Side-chain replacements in a nanobody designed against a bacterial DUF433 protein

The target was a bacterial DUF433 domain-containing protein, with the sequence: MVASIDIGTLITRDPKLHSGRPIIAGTGTSVGRIAALYKQGYSAEEIAADKPHLTLVQIYAALTYYHANQAEIDTDLAEEQAAYEELAALHYSKQHQQ

The starting nanobody, numbered sequentially like the target, was: EVQLVESGGGVVQPGGSLRLSCAASGSISDDLVSAWYRQAPGKQRELVALISALGKTDSADSVKGRFTISRVNAKDTVYLQMNSLRPEDTALYYCYMLEPGRGGNIEYWGQGTLVTVSS

In silico complex, binder last:
């Protein structure tokens, strides 16, 4: 007997991972990571090729969640980018002191 | 809970090479913004190299062209390849990872691995 996949279970949250941001169930990969690659122009198939631990079904589930919840995920991505930029700015500031 | 463990430090002659490794243990998550810092005796801790969650890298001018930060896919392991080492590179090297969070970022620090460059 082959059971249908309940696609509602493919995206979940774990408070121990990414401060409870949405993730692909059974992995540590966030929806935001998949969304970021998609927004750079990568197809789901290209993402799957780069991430062999993920299935195409999992990637499409993350993209579906992103499109349904764009404001949430875009906020998460902006916070990640801001944290990177803050570290980079501190690095450049220290390099140019003296 | 994520724990960072550095390895690969040691004693090397000027002009030599070392590769530092940083392995994250505990719950495996996405590639995090990661970095290597160093602290020489009597000096402030400084950023050496930085890698973004999507793999963009940057490094301090003092090590540019000599040190390369990298990450291995499918694992949250970060490397620092150090070439053309100089006595001034002698320091305790720390792995750092940053997990963005609502209400504040979570920072993870390793205990450090000692690199000594001496003639």
């Amino acid at each position: 007997m082959v059971a249908s996949i309940d696609i509602g279970t493919l995206i979940t949250r774990d408070p121990k991972l990414h401060s409870g941001r949405p993730i692909i169930a059974g992995t540590g990969t966030s929806v935001g990571r998949i969304a970021a690659l998609y927004k750079q122009g990568y197809s789901a198939e290209e993402i799957a090729a780069d991430k062999p631990h993920l299935t195409l079904v999992q990637i499409y589930a993350a993209l579906t969640y992103y499109h349904a919840n764009q404001a949430e995920i875009d906020t998460d991505l902006a916070e990640e980018q801001a944290a990177y930029e803050e570290l980079a700015a501190l690095h450049y500031s220290k390099q140019h002191q003296q | 809970e994520v724990q960072l463990v550095e390895s690969g430090g040691g004693v090397v002659q000027p002009g030599g090479s070392l590769r530092l490794s940083c392995a994250a243990s505990g719950s495996i998550s996405d590639d995090l913004v990661s970095a290597w810092y160093r602290q020489a005796p009597g000096k402030q801790r400084e950023l050496v190299a930085l890698i973004s969650a999507l793999g963009k890298t940057d490094s301090a001018d003092s090590v540019k062209g000599r040190f390369t930060i990298s990450r291995v896919n499918a694992k949250d392991t970060v490397y620092l390849q150090m070439n053309s080492l100089r006595p001034e590179d002698t320091a305790l090297y720390y792995c750092y990872m940053l997990e963005p969070g609502r209400g504040g970022n979570i920072e993870y620090w390793g205990q450090g691995t000692l690199v000594t460059v001496s003639s």

All structures and binding effects described here came from computation, and none was measured.

The first mutant combined S29Y, L50Y, P100Q and R102Y, and predicted binding was much weaker than for the starting design, which remained the parent (the best design so far). No reliable pose emerged. In the parent, CDR2 Leu50 lay against the target's Tyr84, Leu87 and Ala88, while CDR3 Arg102 formed salt bridges with the target's Glu72 and Asp76. Tyrosine would have added bulk at the former site and removed the charge at the latter, but the effects could not be separated.

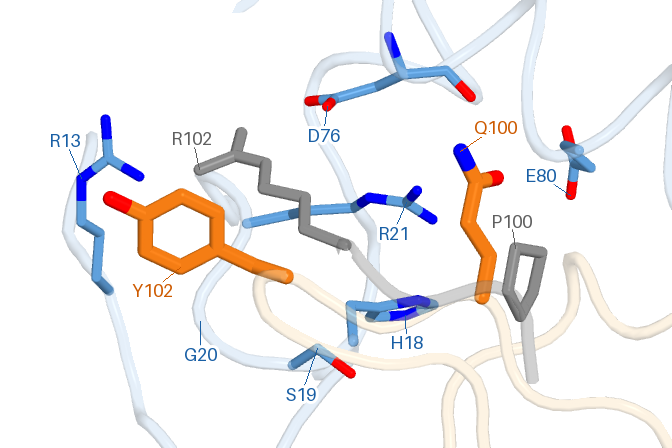
R102Y and P100Q laid onto the parent's pose, with old side chains in gray, new ones in orange and target residues, including Arg21, Asp76 and Glu80, in blue. Throughout, dashed lines are the polar contacts of just the one model drawn; the discussion ignores those that don't recur across predictions.

The pair D31F and A53N was expected to reduce affinity, and the parent was kept. Asp31 in CDR1 had grazed the target's Arg33, and Ala53 in CDR2 had rested on the target's Glu80. The mutant could not be placed with confidence, although losing a carboxylate near an arginine was a plausible cost.

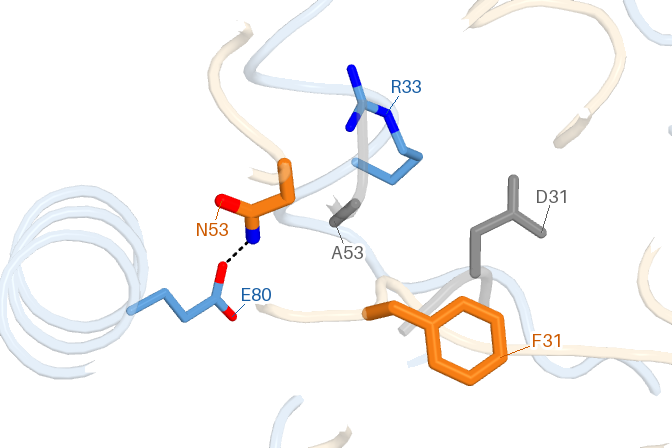
A53N and D31F beside the target's Arg33 and Glu80.

With V33I and K56Q, predicted affinity rose, and this mutant became the parent. CDR1 Val33 had contacted the target's Tyr84, whereas the longer isoleucine also reached Glu80 and Ala83 on the same helix. CDR2 Lys56 had only brushed the target's Tyr84, but Gln56 packed against it and hydrogen-bonded to it through the backbone. Either replacement may have improved the fit around this tyrosine.

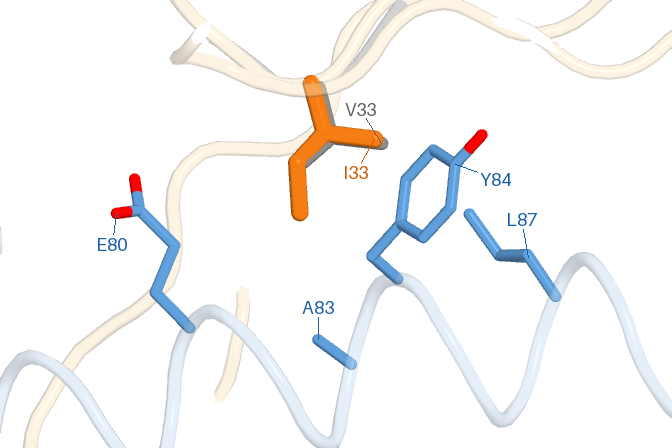
V33I with the target's Glu80, Ala83, Tyr84 and Leu87.

Together, S52D, D58H, E99T and G101P were predicted to destabilize the complex severely and were discarded. In CDR2, Ser52 had packed against the target's Tyr84 and Asp58 had hydrogen-bonded to it, while CDR3 Glu99 had bonded to the backbone of the target's His18. No dependable pose was found. A charge against the aromatic ring or a proline constraining CDR3 could each have contributed.

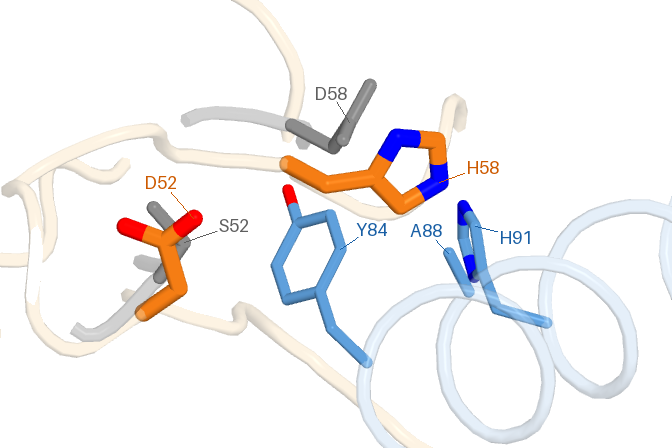
D58H and S52D near the target's Tyr84, Ala88 and His91.

D30Q and D31S gave weaker predicted binding and were not retained. CDR1 Asp30 had formed a salt bridge with the target's Arg33 and a hydrogen bond with its Ser30. Gln30 bonded to the target's Thr29 instead and merely packed against Arg33, and Ser31 lost the backbone hydrogen bond that Asp31 had made to that arginine. Neutral side chains apparently suited this basic site less well than acids.

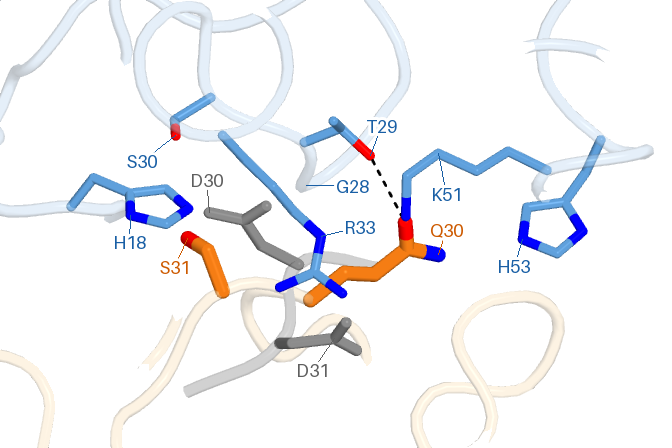
D30Q and D31S with the target's His18, Thr29, Ser30 and Arg33.

The single replacement L54D was expected to enhance affinity and was carried forward. CDR2 Leu54 had lain against the target's Arg33, Ala36 and Leu37, and aspartate exchanged this packing for a salt bridge with Arg33. CDR1 also adjusted, with Asp30 bonding to the target's Gly28 and Thr29, and Asp31 taking over the bond to its Ser30. Complementing the arginine's charge seemed more valuable than the lost nonpolar contact.

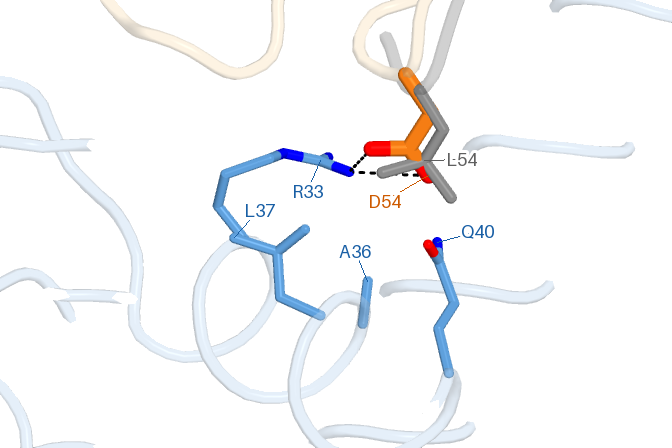
L54D with the target's Arg33, Ala36, Leu37 and Gln40.

For the mutant carrying S29T, L50G, D58E and L98R, predicted affinity fell, leaving the parent in place. Gly50 made backbone hydrogen bonds but had no side chain to cover the target's Tyr84, Leu87 and Ala88, a likely cost. Glu58 reached the target's Tyr92 but lost the side-chain bond to Tyr84. Thr29 shifted from the target's His18 to Gly28, and CDR3 Arg98, like the leucine before it, made little contact.

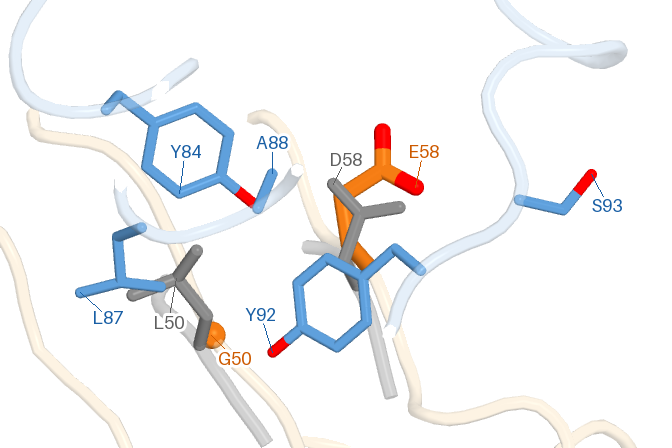
D58E and L50G near the target's Tyr84, Leu87, Ala88 and Tyr92.

S52F with Y96L led to far weaker predicted binding, and neither was kept. The binder's Ser52 had sat against the target's Tyr84, and Tyr96, at the base of CDR3, against its Leu87. The mutant had no convincing pose. Phenylalanine may have been too large for the serine's space, and leucine too short to replace the tyrosine.

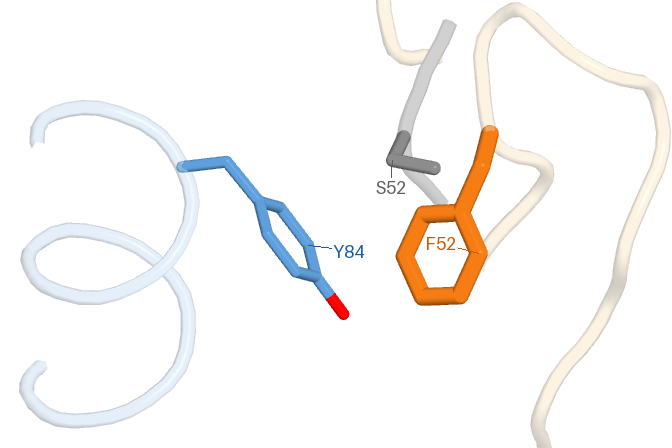
S52F beside the target's Tyr84.

The next mutant paired the reversion I33V with L50Y and was predicted to destabilize the complex greatly, so it was set aside. Ile33 and Leu50 had together covered the target's Ala83, Tyr84, Leu87 and Ala88, and the mutant's pose was uncertain. Because valine had been tolerated in the starting design, suspicion fell mainly on Tyr50, whose ring might not have fitted against the helix.

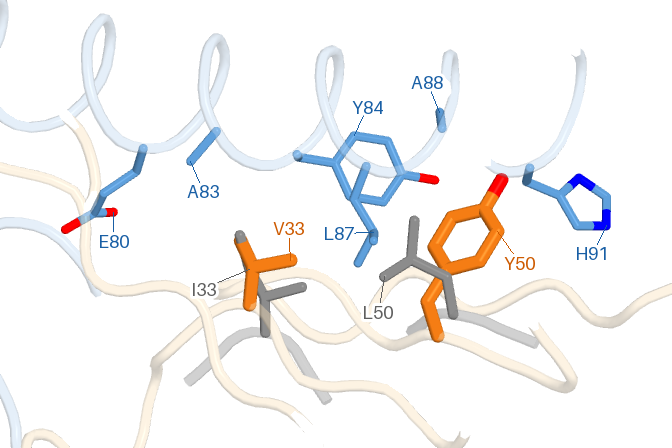
L50Y and I33V along the target's Ala83, Tyr84, Leu87 and Ala88.

I28T and A53P were predicted to stabilize the complex, and both entered the parent. Ala53 had by then made only glancing contact with the target's Arg33 and Glu80, whereas proline packed against both and may also have stiffened CDR2. Thr28, like the isoleucine it replaced, stayed at the edge of the interface near the target's Gly28. The binder's Asp30 gained a salt bridge with the target's Lys51.

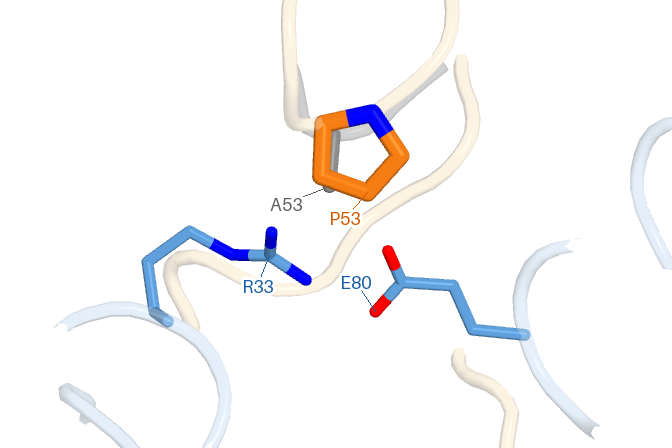
A53P with the target's Arg33 and Glu80.

When S29T was combined with T57F, predicted affinity fell and the parent stood. Thr29 lost the serine's faint contact with the target's Gly28. CDR2 Phe57 gained a hydrogen bond to the target's Tyr84, but through its backbone, with no packing by the new ring. The cost may have been indirect, since the binder's Asp30 and Asp58 lost hydrogen bonds to the target's Gly28 and Tyr84, respectively.

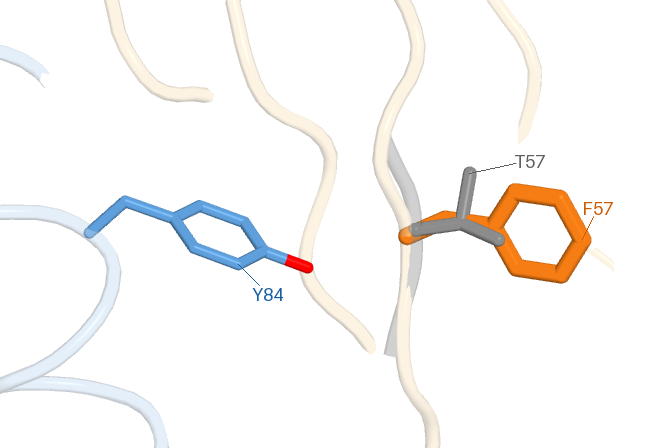
T57F beside the target's Tyr84.

S29H and G101Q were expected to reduce affinity and were dropped. Both added contact where there had been little, His29 with the target's His18 and Gly28, and Gln101 with its Ser19. However, the binder's Arg102 lost its backbone hydrogen bond to Ser19 and its packing on the target's Pro22, while gaining a salt bridge with Glu79. These mixed changes did not clearly explain the result.

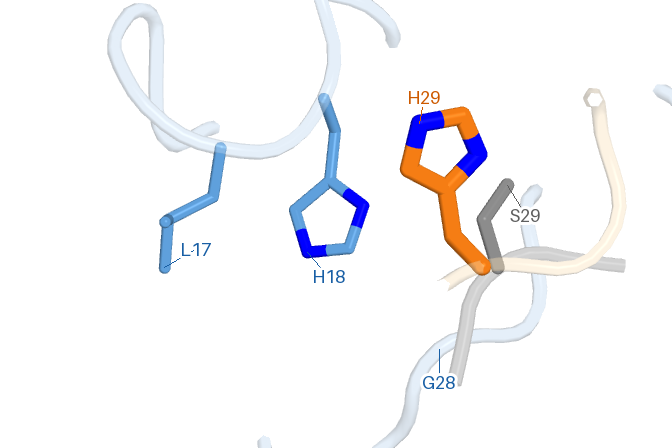
S29H near the target's Leu17, His18 and Gly28.

A mutant bearing L50F, S52G, P53A and L98E showed a steep fall in predicted affinity and was not adopted. No trustworthy pose was obtained. The CDR2 replacements altered the residues that had packed against the target's Arg33, Glu80, Tyr84, Leu87 and Ala88, and Glu98 introduced a charge near its nonpolar Ala83 and Leu87. An aromatic residue at position 50 again accompanied a large loss, though it was never tested alone.

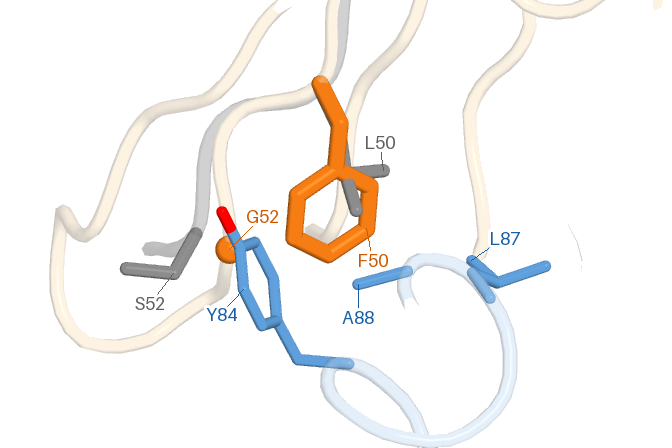
L50F and S52G laid onto the parent's pose, with the target's Tyr84, Leu87 and Ala88.

With D58K, S59M, E99L and G101R, predicted binding was stronger, and all four passed into the parent. Lys58 gave up the aspartate's side-chain bond to the target's Tyr84 but was long enough to pack on Ala88 and bond to its backbone. Arg101 packed on the target's Ser19, which glycine had only skimmed, while Met59 and Leu99 made little or no contact. The framework also engaged the target's C-terminal tail, with Gln44 against Tyr92 and with Tyr37 and Arg45 against Ser93. No single replacement could be credited.

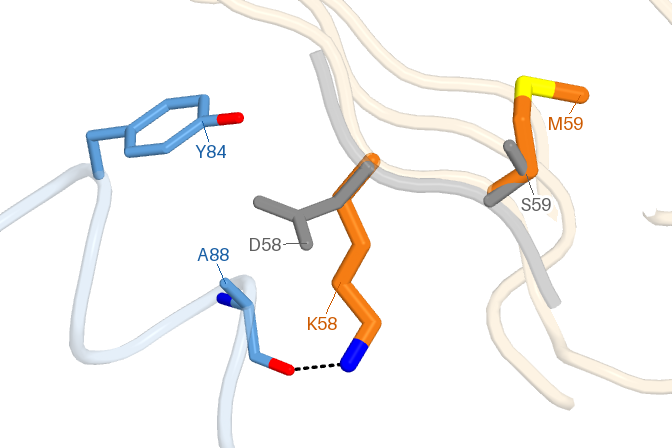
D58K and S59M near the target's Tyr84 and Ala88.

The combination S29R, Y96L, L98F and R101K was expected to reduce affinity sharply and was rejected. Phe98 preserved the packing on the target's Leu87, but Leu96 no longer reached that residue. Lys101 loosened the contact with the target's Ser19, and Arg29 only grazed its His53. The binder shifted, and Asp30 lost its backbone bond to the target's Gly28. The result was consistent with a need for tyrosine's reach at position 96, without isolating it.

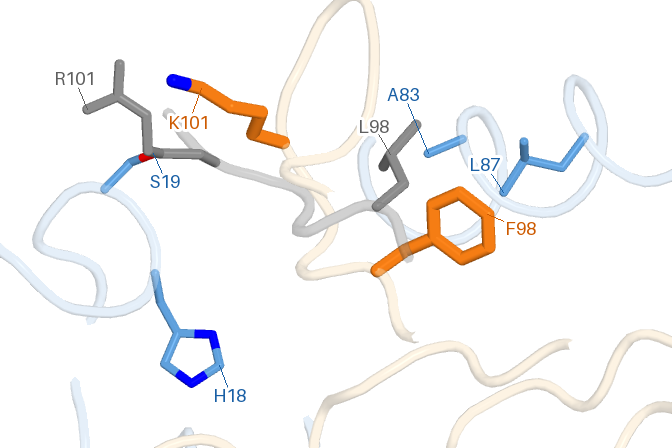
R101K and L98F with the target's His18, Ser19, Ala83 and Leu87.

D54V alone lowered predicted affinity, so the aspartate stayed. In this parent, Asp54 had only light contact with the target's Arg33 and Gln40, and valine likewise touched its surroundings lightly. The framework contacts with the target's Tyr92 and Ser93 were lost, for no evident local reason. Since aspartate had outperformed both leucine and valine, a negative charge near Arg33 probably helped even without a steady salt bridge.

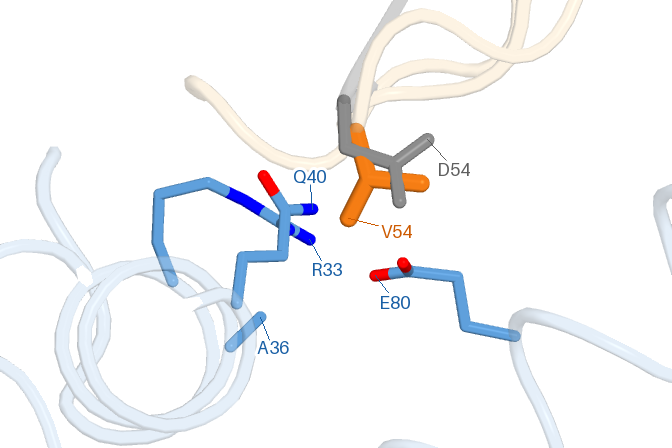
D54V with the target's Arg33, Ala36, Gln40 and Glu80.

For D31R, P53G, Y96W and L99Y together, predicted binding was far weaker, and the parent was unchanged. The pose could not be established. Asp31 had formed a salt bridge with the target's Arg33, Pro53 had packed on that arginine and Glu80, and Tyr96 had packed on Leu87. Charge reversal, a more flexible CDR2 and a bulkier ring were all possible causes, whereas Leu99 had little contact to lose.

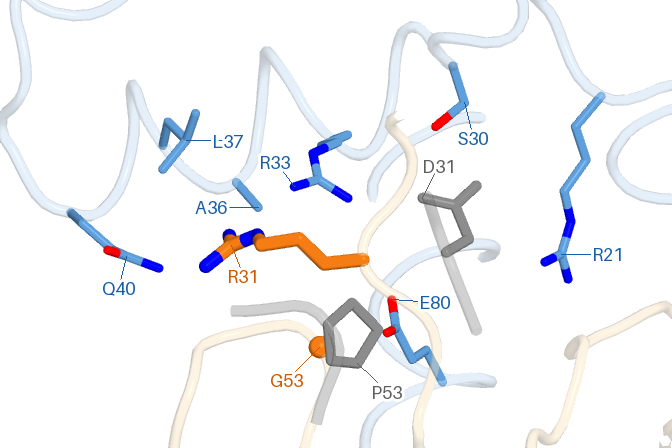
D31R and P53G near the target's Arg21, Ser30, Arg33 and Glu80.

P53F and L99D were predicted to destabilize the complex markedly and were not taken forward. Phe53 kept the proline's contacts and added the target's Leu77, and Asp99 gained a bond to the backbone of its Ser19. Yet the pose moved, and the binder's Asp30 lost its hydrogen bonds to the target's Gly28 and Thr29. The larger ring may have displaced the binder at the expense of CDR1.

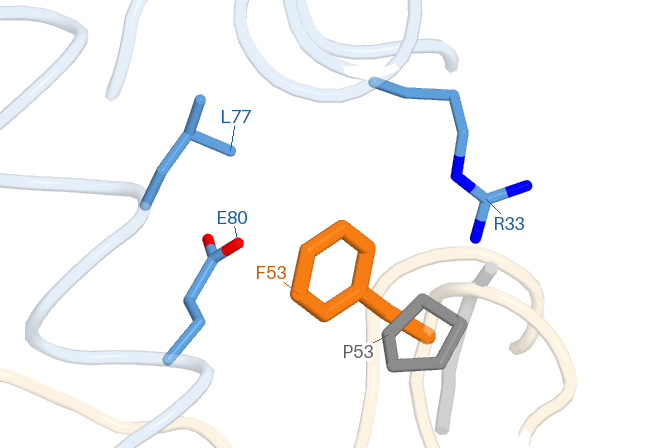
P53F with the target's Arg33, Leu77 and Glu80.

Tested by itself, D31R was expected to reduce affinity, and Asp31 was retained. The aspartate had bonded to the target's Ser30 and Arg33, despite lying near the like charge of Glu80. Arginine instead formed salt bridges with the target's Asp76, Glu79 and Glu80, close to the positive Arg21. The binder shifted, and its Asp30 left the target's Gly28 and Thr29 for His18. The new ion pairs apparently did not compensate for the disrupted CDR1 hydrogen bonds.

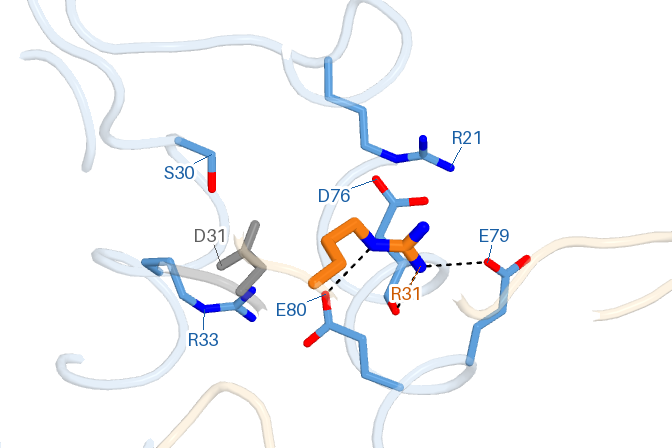
D31R with the target's Arg21, Ser30, Arg33, Asp76, Glu79 and Glu80.

The best design overall carried I28T, V33I, A53P, L54D, K56Q, D58K, S59M, E99L and G101R. Its interface was modelled with confidence, and its predicted binding was much stronger than that of the starting nanobody.

Its sequence was: EVQLVESGGGVVQPGGSLRLSCAASGSTSDDLISAWYRQAPGKQRELVALISPDGQTKMADSVKGRFTISRVNAKDTVYLQMNSLRPEDTALYYCYMLLPRRGGNIEYWGQGTLVTVSS

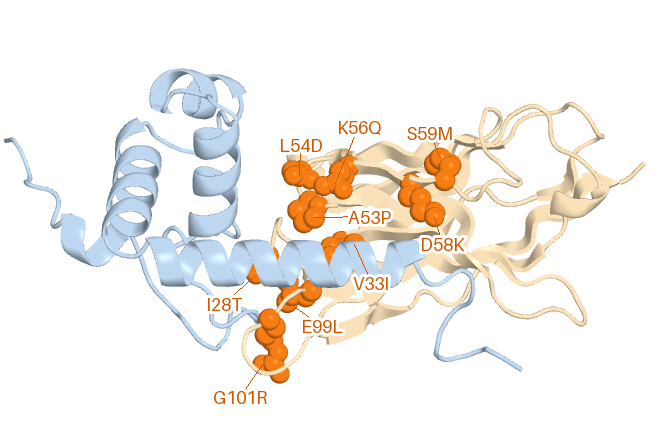
The whole complex, with the target in pale blue, the binder in pale orange and side chains that differ from the start as orange spheres.

Overall, the predictions favored close packing along the target's helix from Glu80 to Ala88, supplied by aliphatic Ile33, Leu50 and Leu98, small Ser52, compact Pro53 and aromatic Tyr96, with Gln56 and Lys58 adding hydrogen bonds. Around the target's Gly28 to Arg33, they favored aspartates at binder positions 30, 31 and 54. The best design also held the target's Glu72 and Asp76 with Arg102, and laid its framework against the target's tail.

The predictions disfavored a positive residue at binder position 31 and a hydrophobic one at 54. With less certainty, because the replacements came in groups, they also argued against aromatic rings at 50, 52 and 53, and against replacing Tyr96. Added contacts were generally not favored when they came at the cost of Asp30's hold on the target's Gly28 and Thr29.